Substitutions in a minibinder against a fibroblast growth factor

A loop arginine, lying among tyrosines, histidines and leucines, is the most distinctive residue of this site on a fibroblast growth factor from Clupeocephala. The binder is a helical protein of 78 residues. No experiment stands behind the structures or binding outcomes here; all are computed predictions.

Target sequence: MIPAGVERSNPAEGFITHQLLYCRVGIGFHLQILMNGSVSGVHEPSEYSLLKVFAMRPGVVGIRGVKSQLYLCMNQEGNAHGMKKFSNECLFKEQIEENHYNTYSSMNHTGFFLALSKRGQLRKGYRVGRNQACTHFLLLKKRELP

Starting binder: SGELERDYEQLKRIGFAFLGDPDPPNKKKMSKALKKAMKELKKAYKKNDLKAYKKAKKKFIKVMKDFYGPHLAKLLSQ

Here is the predicted structure of the unmutated complex.
Amino acid sequence: MIPAGVERSNPAEGFITHQLLYCRVGIGFHLQILMNGSVSGVHEPSEYSLLKVFAMRPGVVGIRGVKSQLYLCMNQEGNAHGMKKFSNECLFKEQIEENHYNTYSSMNHTGFFLALSKRGQLRKGYRVGRNQACTHFLLLKKRELP
Amino acid sequence: SGELERDYEQLKRIGFAFLGDPDPPNKKKMSKALKKAMKELKKAYKKNDLKAYKKAKKKFIKVMKDFYGPHLAKLLSQ
Repeated sequence: MIPAGVERSNPAEGFITHQLLYCRVGIGFHLQILMNGSVSGVHEPSEYSLLKVFAMRPGVVGIRGVKSQLYLCMNQEGNAHGMKKFSNECLFKEQIEENHYNTYSSMNHTGFFLALSKRGQLRKGYRVGRNQACTHFLLLKKRELP
Repeated sequence: SGELERDYEQLKRIGFAFLGDPDPPNKKKMSKALKKAMKELKKAYKKNDLKAYKKAKKKFIKVMKDFYGPHLAKLLSQ
């Protein structure tokens, strides 16, 4: 089931806007969601780094890989992964921090954060906090002609 | 009209984020170069001078390339 959330794009301008989530840890990584559901960071953005971030309600978002068509979800073990079916585990609180980065915390598992290590690997969501560089992402917009 | 505003708002936010980064490479040199590039970008944007804006944006992107590598810079140049 595809959620009825609001996309962060401007279709009236004749462009399709996708996003990337860039984490400035290590050498800098773009979040990607592969076809097999694996989630990691890559320094050079790929087609799997293109995301759609959509609002479900104020401050709460879902994240979908454009190529993979999978939703980013966080399970109770603190592992982020891609899923075909949208569920409450795929809801994230999007917070703009004072340093202008965003954090993405699980709505279903309070205190779990989306995070990448210095090597571009996922970190367990419960082992990290909102004040660490590994949980800080920039939401970058990329316009593509339809 | 809205395209330039959206581009400027993104570059402005990225600039402020990196200026606040507690552990950037060559923080002193990076901060000086980035502040200068952001000032020129703001000036060109407020004048609504597209030619000056494109020139200032190239300088901003060069700062990104010099201090953060080619991949982020390439993305922002698109």

Each variant is made from, and compared with, the best design so far, called the incumbent. Substitutions are always in the binder.

1. Is the A17D variant predicted to bind better than the starting design? No, it is predicted to be far poorer. A17, in the binder's first helix, rests against the target's Y101 and L138, and with aspartate there the binder cannot be placed reliably. Pressing a charge against these largely nonpolar side chains probably costs it water without supplying a partner. Alanine stays.

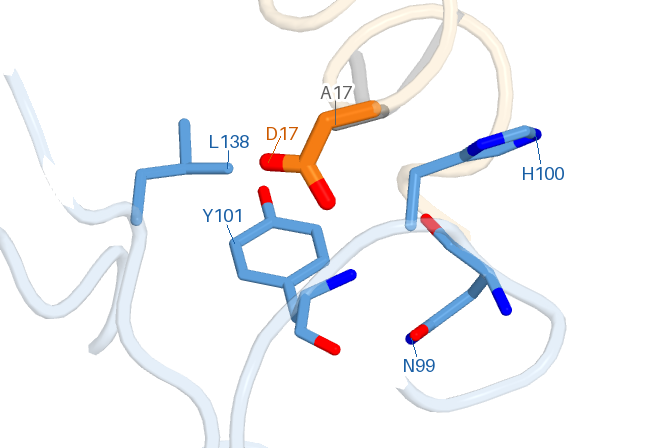
A17D is laid onto the earlier design's pose near target H100, Y101 and L138, with the old side chain gray, the new one orange and the target's residues blue. Each close-up shows one of several predicted models, with close polar atoms joined by dashes; the description keeps to bonds found in a majority of the models.

2. Would A17L/Y68I be expected to compromise the binder's hold? Yes, severely. In the incumbent, A17 meets target Y101 and L138, while Y68 in the third helix lies against target R24. The variant has no dependable pose and is dropped. Leucine may be too bulky for alanine's place, though either substitution could be responsible.

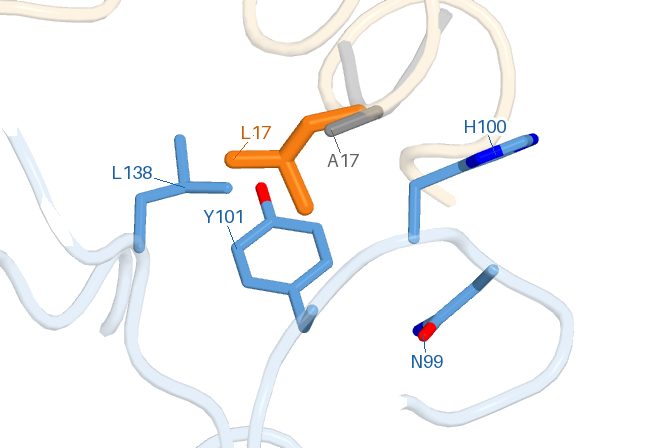
A17L is laid onto the earlier design's pose beside target N99, H100, Y101 and L138.

3. Is I14D/A17D likely to harm modelled binding? Yes, it is predicted to be harmful. The first helix trades nonpolar side chains touching target L140, Y101 and L138 for carboxylates, which presumably suit that surface poorly. With no trustworthy pose, contacts cannot explain why the setback is smaller than for A17D alone. The starting design remains the incumbent.

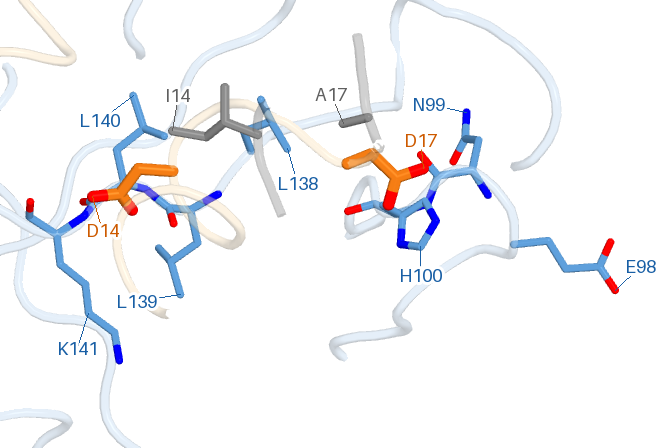
I14D/A17D is laid onto the earlier design's pose near target H100, L138, L140 and K141.

4. Would D23G/H71Q change how the binder is predicted to bind? Yes, it is expected to bind more weakly. The binder's loop residue D23 only grazes target R24, while H71 in the fourth helix leans on target H43 and E44. Glycine may loosen the loop, or glutamine may fit less well than a flat ring, but the variant's placement is too uncertain to tell. Neither substitution is kept.

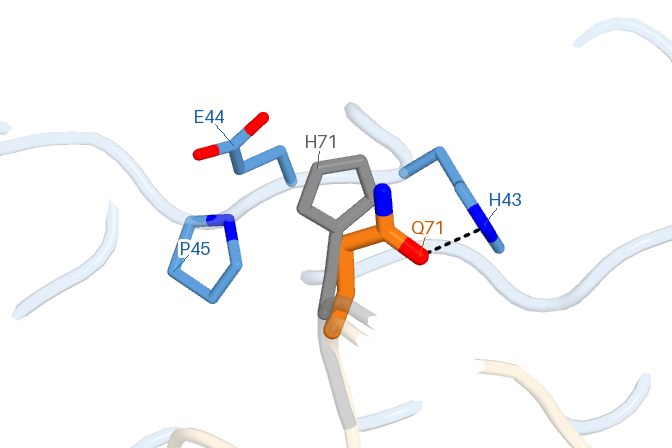
H71Q is shown with target H43, E44 and P45.

5. Does I14V/Y68D make a better predicted binder than the incumbent? Yes, it does, and it becomes the new incumbent. Where Y68 simply rested on target R24, D68 forms a salt bridge with it and a hydrogen bond to target Y22. Binder position 14 shifts its contact from target L140 to L138. Elsewhere, the binder's Q10 gains contact with target L140, its D21 touches and hydrogen-bonds to target Y101, and its F18 leaves target Y22. Pairing an acid with the arginine is a plausible source of the gain, although valine's share cannot be separated out.

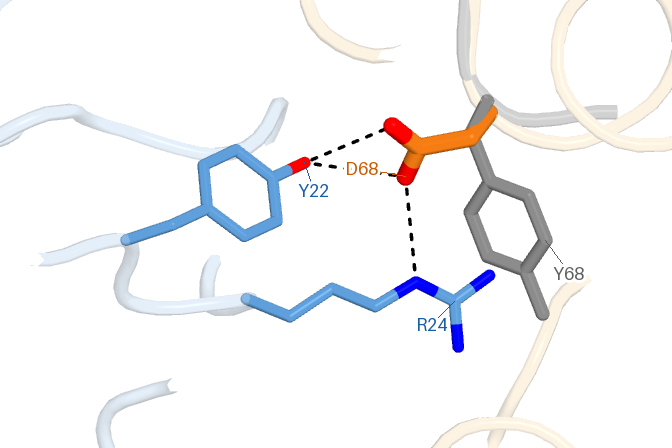
Y68D is shown with target Y22 and R24.

6. Would F18E/H71V be likely to loosen the modelled grip on the target? Yes, by a wide margin. F18 in the first helix sits against target R24 and L138, and the binder's H71 against target H43, E44 and P45. With both rings replaced, no convincing complex emerges, and the incumbent stands. Glutamate may be unwelcome beside the leucine, and valine may be too short to replace histidine.

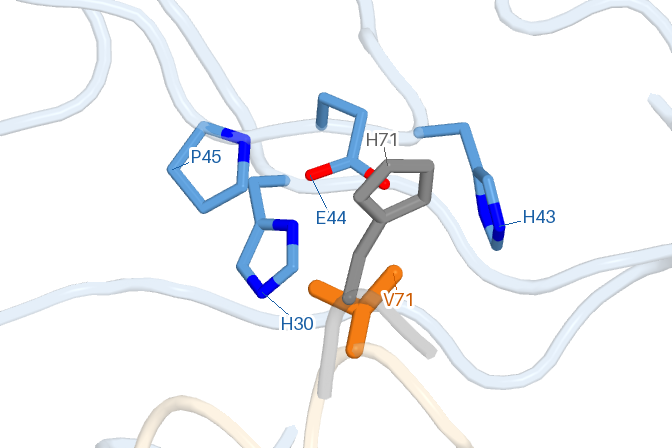
H71V is shown among target H30, H43, E44 and P45.

7. Is A17L alone expected to hurt binding? Yes, the predicted harm is large. Alanine's contact with target Y101 and L138 gives way to an unsettled pose, so the variant is discarded. Leucine is nonpolar like alanine, which suggests that size is the trouble: the helix seems to approach the target too closely here for much more than a methyl group.

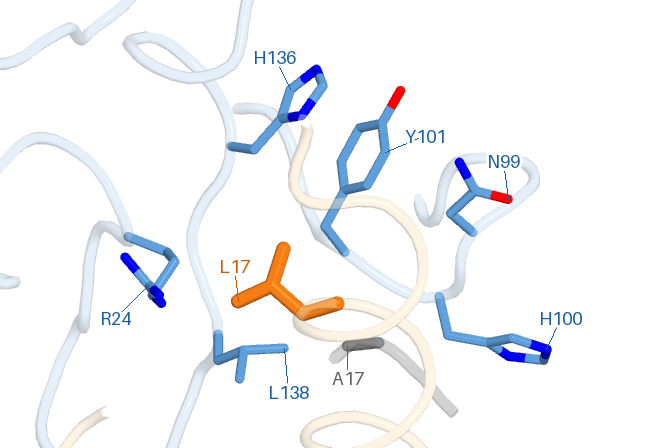
A17L is shown near target R24, H100, Y101 and L138.

8. Would R13E/F16D bind any differently from the incumbent in the prediction? Yes, far more weakly. R13 in the first helix touches target I96 and H100 and hydrogen-bonds to the target's H100 backbone and N102, while the binder's F16 covers that same histidine. Glutamate cannot donate hydrogen bonds as arginine does, and aspartate lacks a broad nonpolar face. Either loss could explain why no reliable pose is found. Both substitutions are set aside.

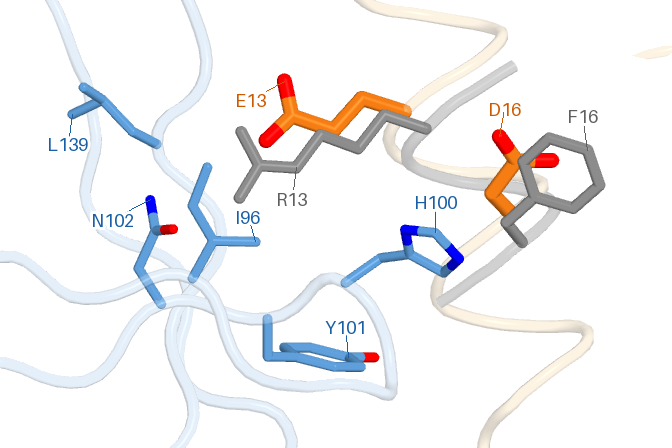
R13E/F16D is shown with target I96, H100, Y101 and N102.

9. Is the F18D variant computed to be a better binder? No, it is a much poorer one and is not kept. The ring that met target R24 and L138 is gone, and the docking becomes uncertain. A nearby arginine evidently does not guarantee that an acid will help, perhaps because this position also borders the target's leucine.

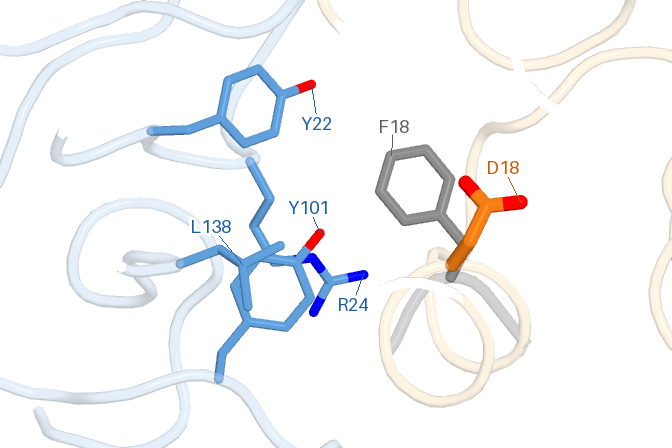
F18D is shown with target Y22, R24, Y101 and L138.

10. Would R13Y/F18Y be expected to undermine the binder's hold? Yes, greatly, so the incumbent is unchanged. Tyrosine is unlikely to reproduce R13's hydrogen bonds to target H100 and N102, and at binder position 18 it adds a hydroxyl to a ring lying against target R24 and L138. Without a credible pose or separate variants, the blame cannot be divided.

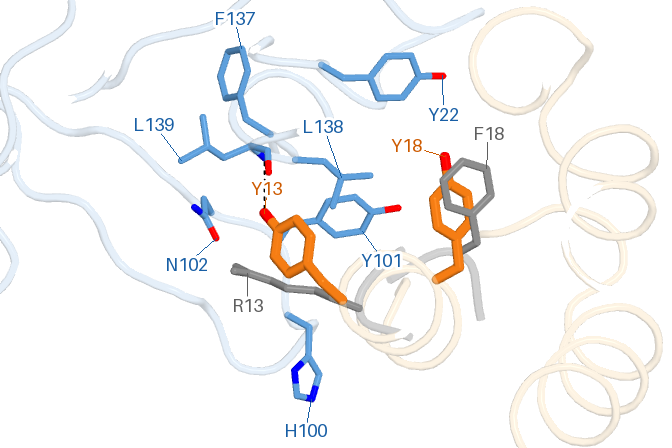
R13Y/F18Y is shown near target Y22, H100, N102 and L138.

11. Is L75I likely to damage predicted binding? No, it is beneficial and is carried forward. L75 in the fourth helix contacts target L20, L140 and K142; isoleucine keeps these and also reaches target P45. The two side chains are equal in size, so branching nearer the backbone may simply fit this mostly nonpolar patch better.

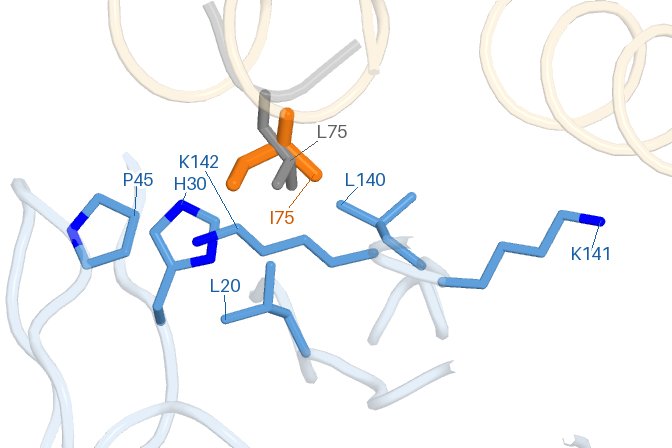
L75I is shown with target L20, P45, L140 and K142.

12. Would R13P alter the expected strength of binding? Yes, it is predicted to be far weaker. R13 touches target I96 and hydrogen-bonds to the target's H100 backbone and N102, whereas the proline variant has no well-defined placement. Proline cannot donate those bonds and also tends to disrupt a helix, so both effects may contribute. Arginine is retained.

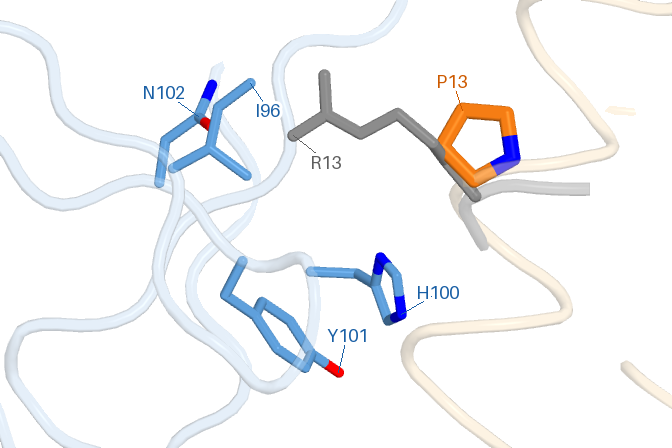
R13P is shown with target I96, H100, Y101 and N102.

13. Is F16L/F18V predicted to improve on the incumbent? Yes, it is the better modelled binder and takes over. L16 preserves phenylalanine's contact with target H100, while V18 only brushes target R24, on which F18 rested. Farther away, the binder's H71 gains contact with target Y22 and hydrogen bonds to target H30 and the H43 backbone, but leaves target P45. The binder's D68 loses its hydrogen bond to target Y22, and its D21 lies less snugly against target R24. Smaller nonpolar side chains may let the binder settle differently, though neither substitution can be credited alone.

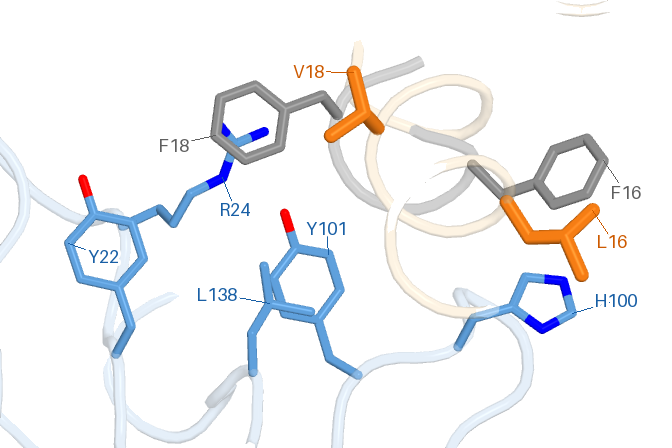
F16L/F18V is shown with target Y22, R24, H100, Y101 and L138.

14. Would I75L be expected to weaken the hold on the target? Probably not; the predicted hold stays about the same. I75 sits against target L20 and L140, whereas leucine only skims those residues and target H30 and P45. The contacts do not explain why isoleucine's earlier advantage disappears, though the surrounding design has changed. The incumbent keeps I75.

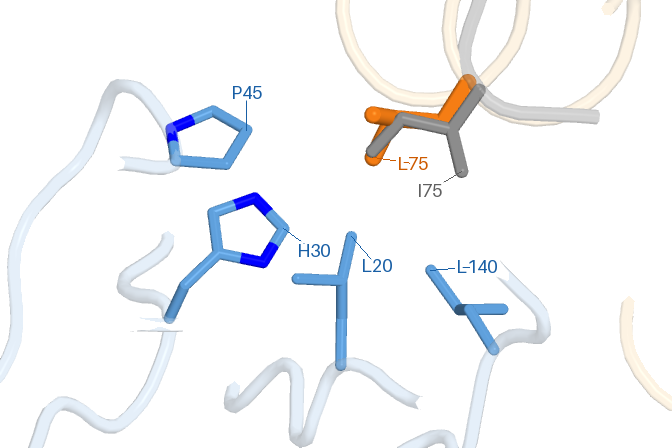
I75L is shown with target L20, H30, P45 and L140.

15. Is L16Q/H71Q predicted to be bad for binding? Yes, very much so, and it is not adopted. Glutamine replaces both the leucine on target H100 and the histidine that touches target Y22, H43 and E44 and hydrogen-bonds to target H30 and the H43 backbone. No secure pose results. A flexible amide may be a poor stand-in for a nonpolar surface, a rigid ring, or both.

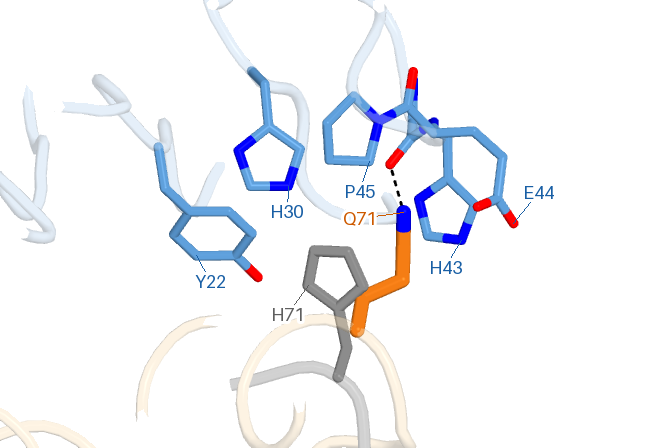
H71Q is shown with target Y22, H30, H43, E44 and P45.

16. Would E3Y/A17M make any difference to computed binding? Yes, it is far weaker, and the incumbent stays. In the first helix, Y3 touches and hydrogen-bonds to target R143, giving up E3's salt bridge but also removing a like charge near target E13. M17 meets target R24 and L138, whereas alanine met target Y101. The binder's R13 gains contact with target H100, and its D21 loses a hydrogen bond to target Y101. Crowding at position 17 would fit the earlier variants, but the lost salt bridge may also matter.

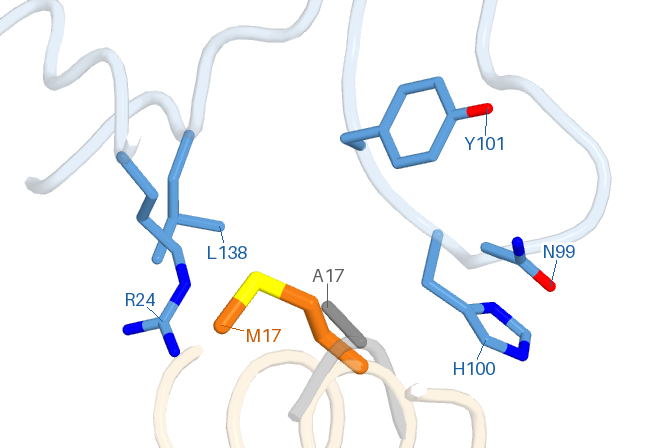
A17M is shown with target R24, H100, Y101 and L138.

The best design overall is variant 13, which carries I14V/F16L/F18V/Y68D/L75I. It is predicted to bind far better than the start, and its interface is modelled with confidence.

Final binder: SGELERDYEQLKRVGLAVLGDPDPPNKKKMSKALKKAMKELKKAYKKNDLKAYKKAKKKFIKVMKDFDGPHLAKILSQ

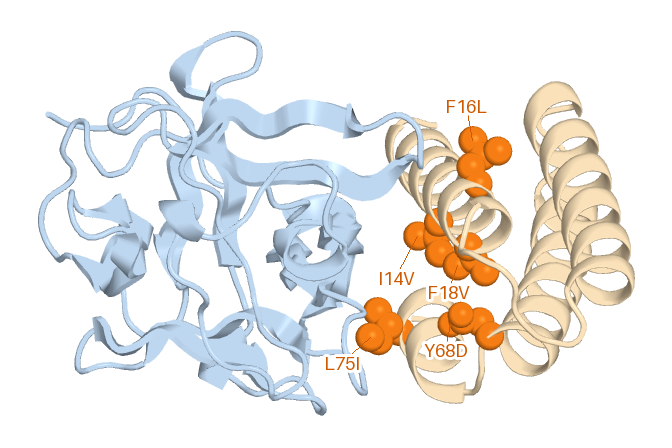
The whole final complex is shown with the target pale blue, the binder pale orange and the side chains that differ from the start as orange spheres.

What does this target want from a binder? Along the first helix, the predictions favor arginine at 13 to hydrogen-bond with target H100 and N102, tiny alanine at 17 against target Y101, and modest nonpolar side chains at 14, 16 and 18. The binder's Q10 and E3 extend this face to target K141 and R143.

The favored design also pairs target R24 with aspartates at binder positions 21 and 68. Its fourth helix offers histidine at 71 to target Y22, H30 and H43, leucine at 72 to target Y22 and L140, and isoleucine at 75 to target L20 and L140, where leucine does about as well in the final design.

The predictions argue most directly against bulk or an acid at 17, an acid at 18 and proline at 13. Polar residues at 16 and replacements for H71 also fare badly, though they appear only alongside other substitutions.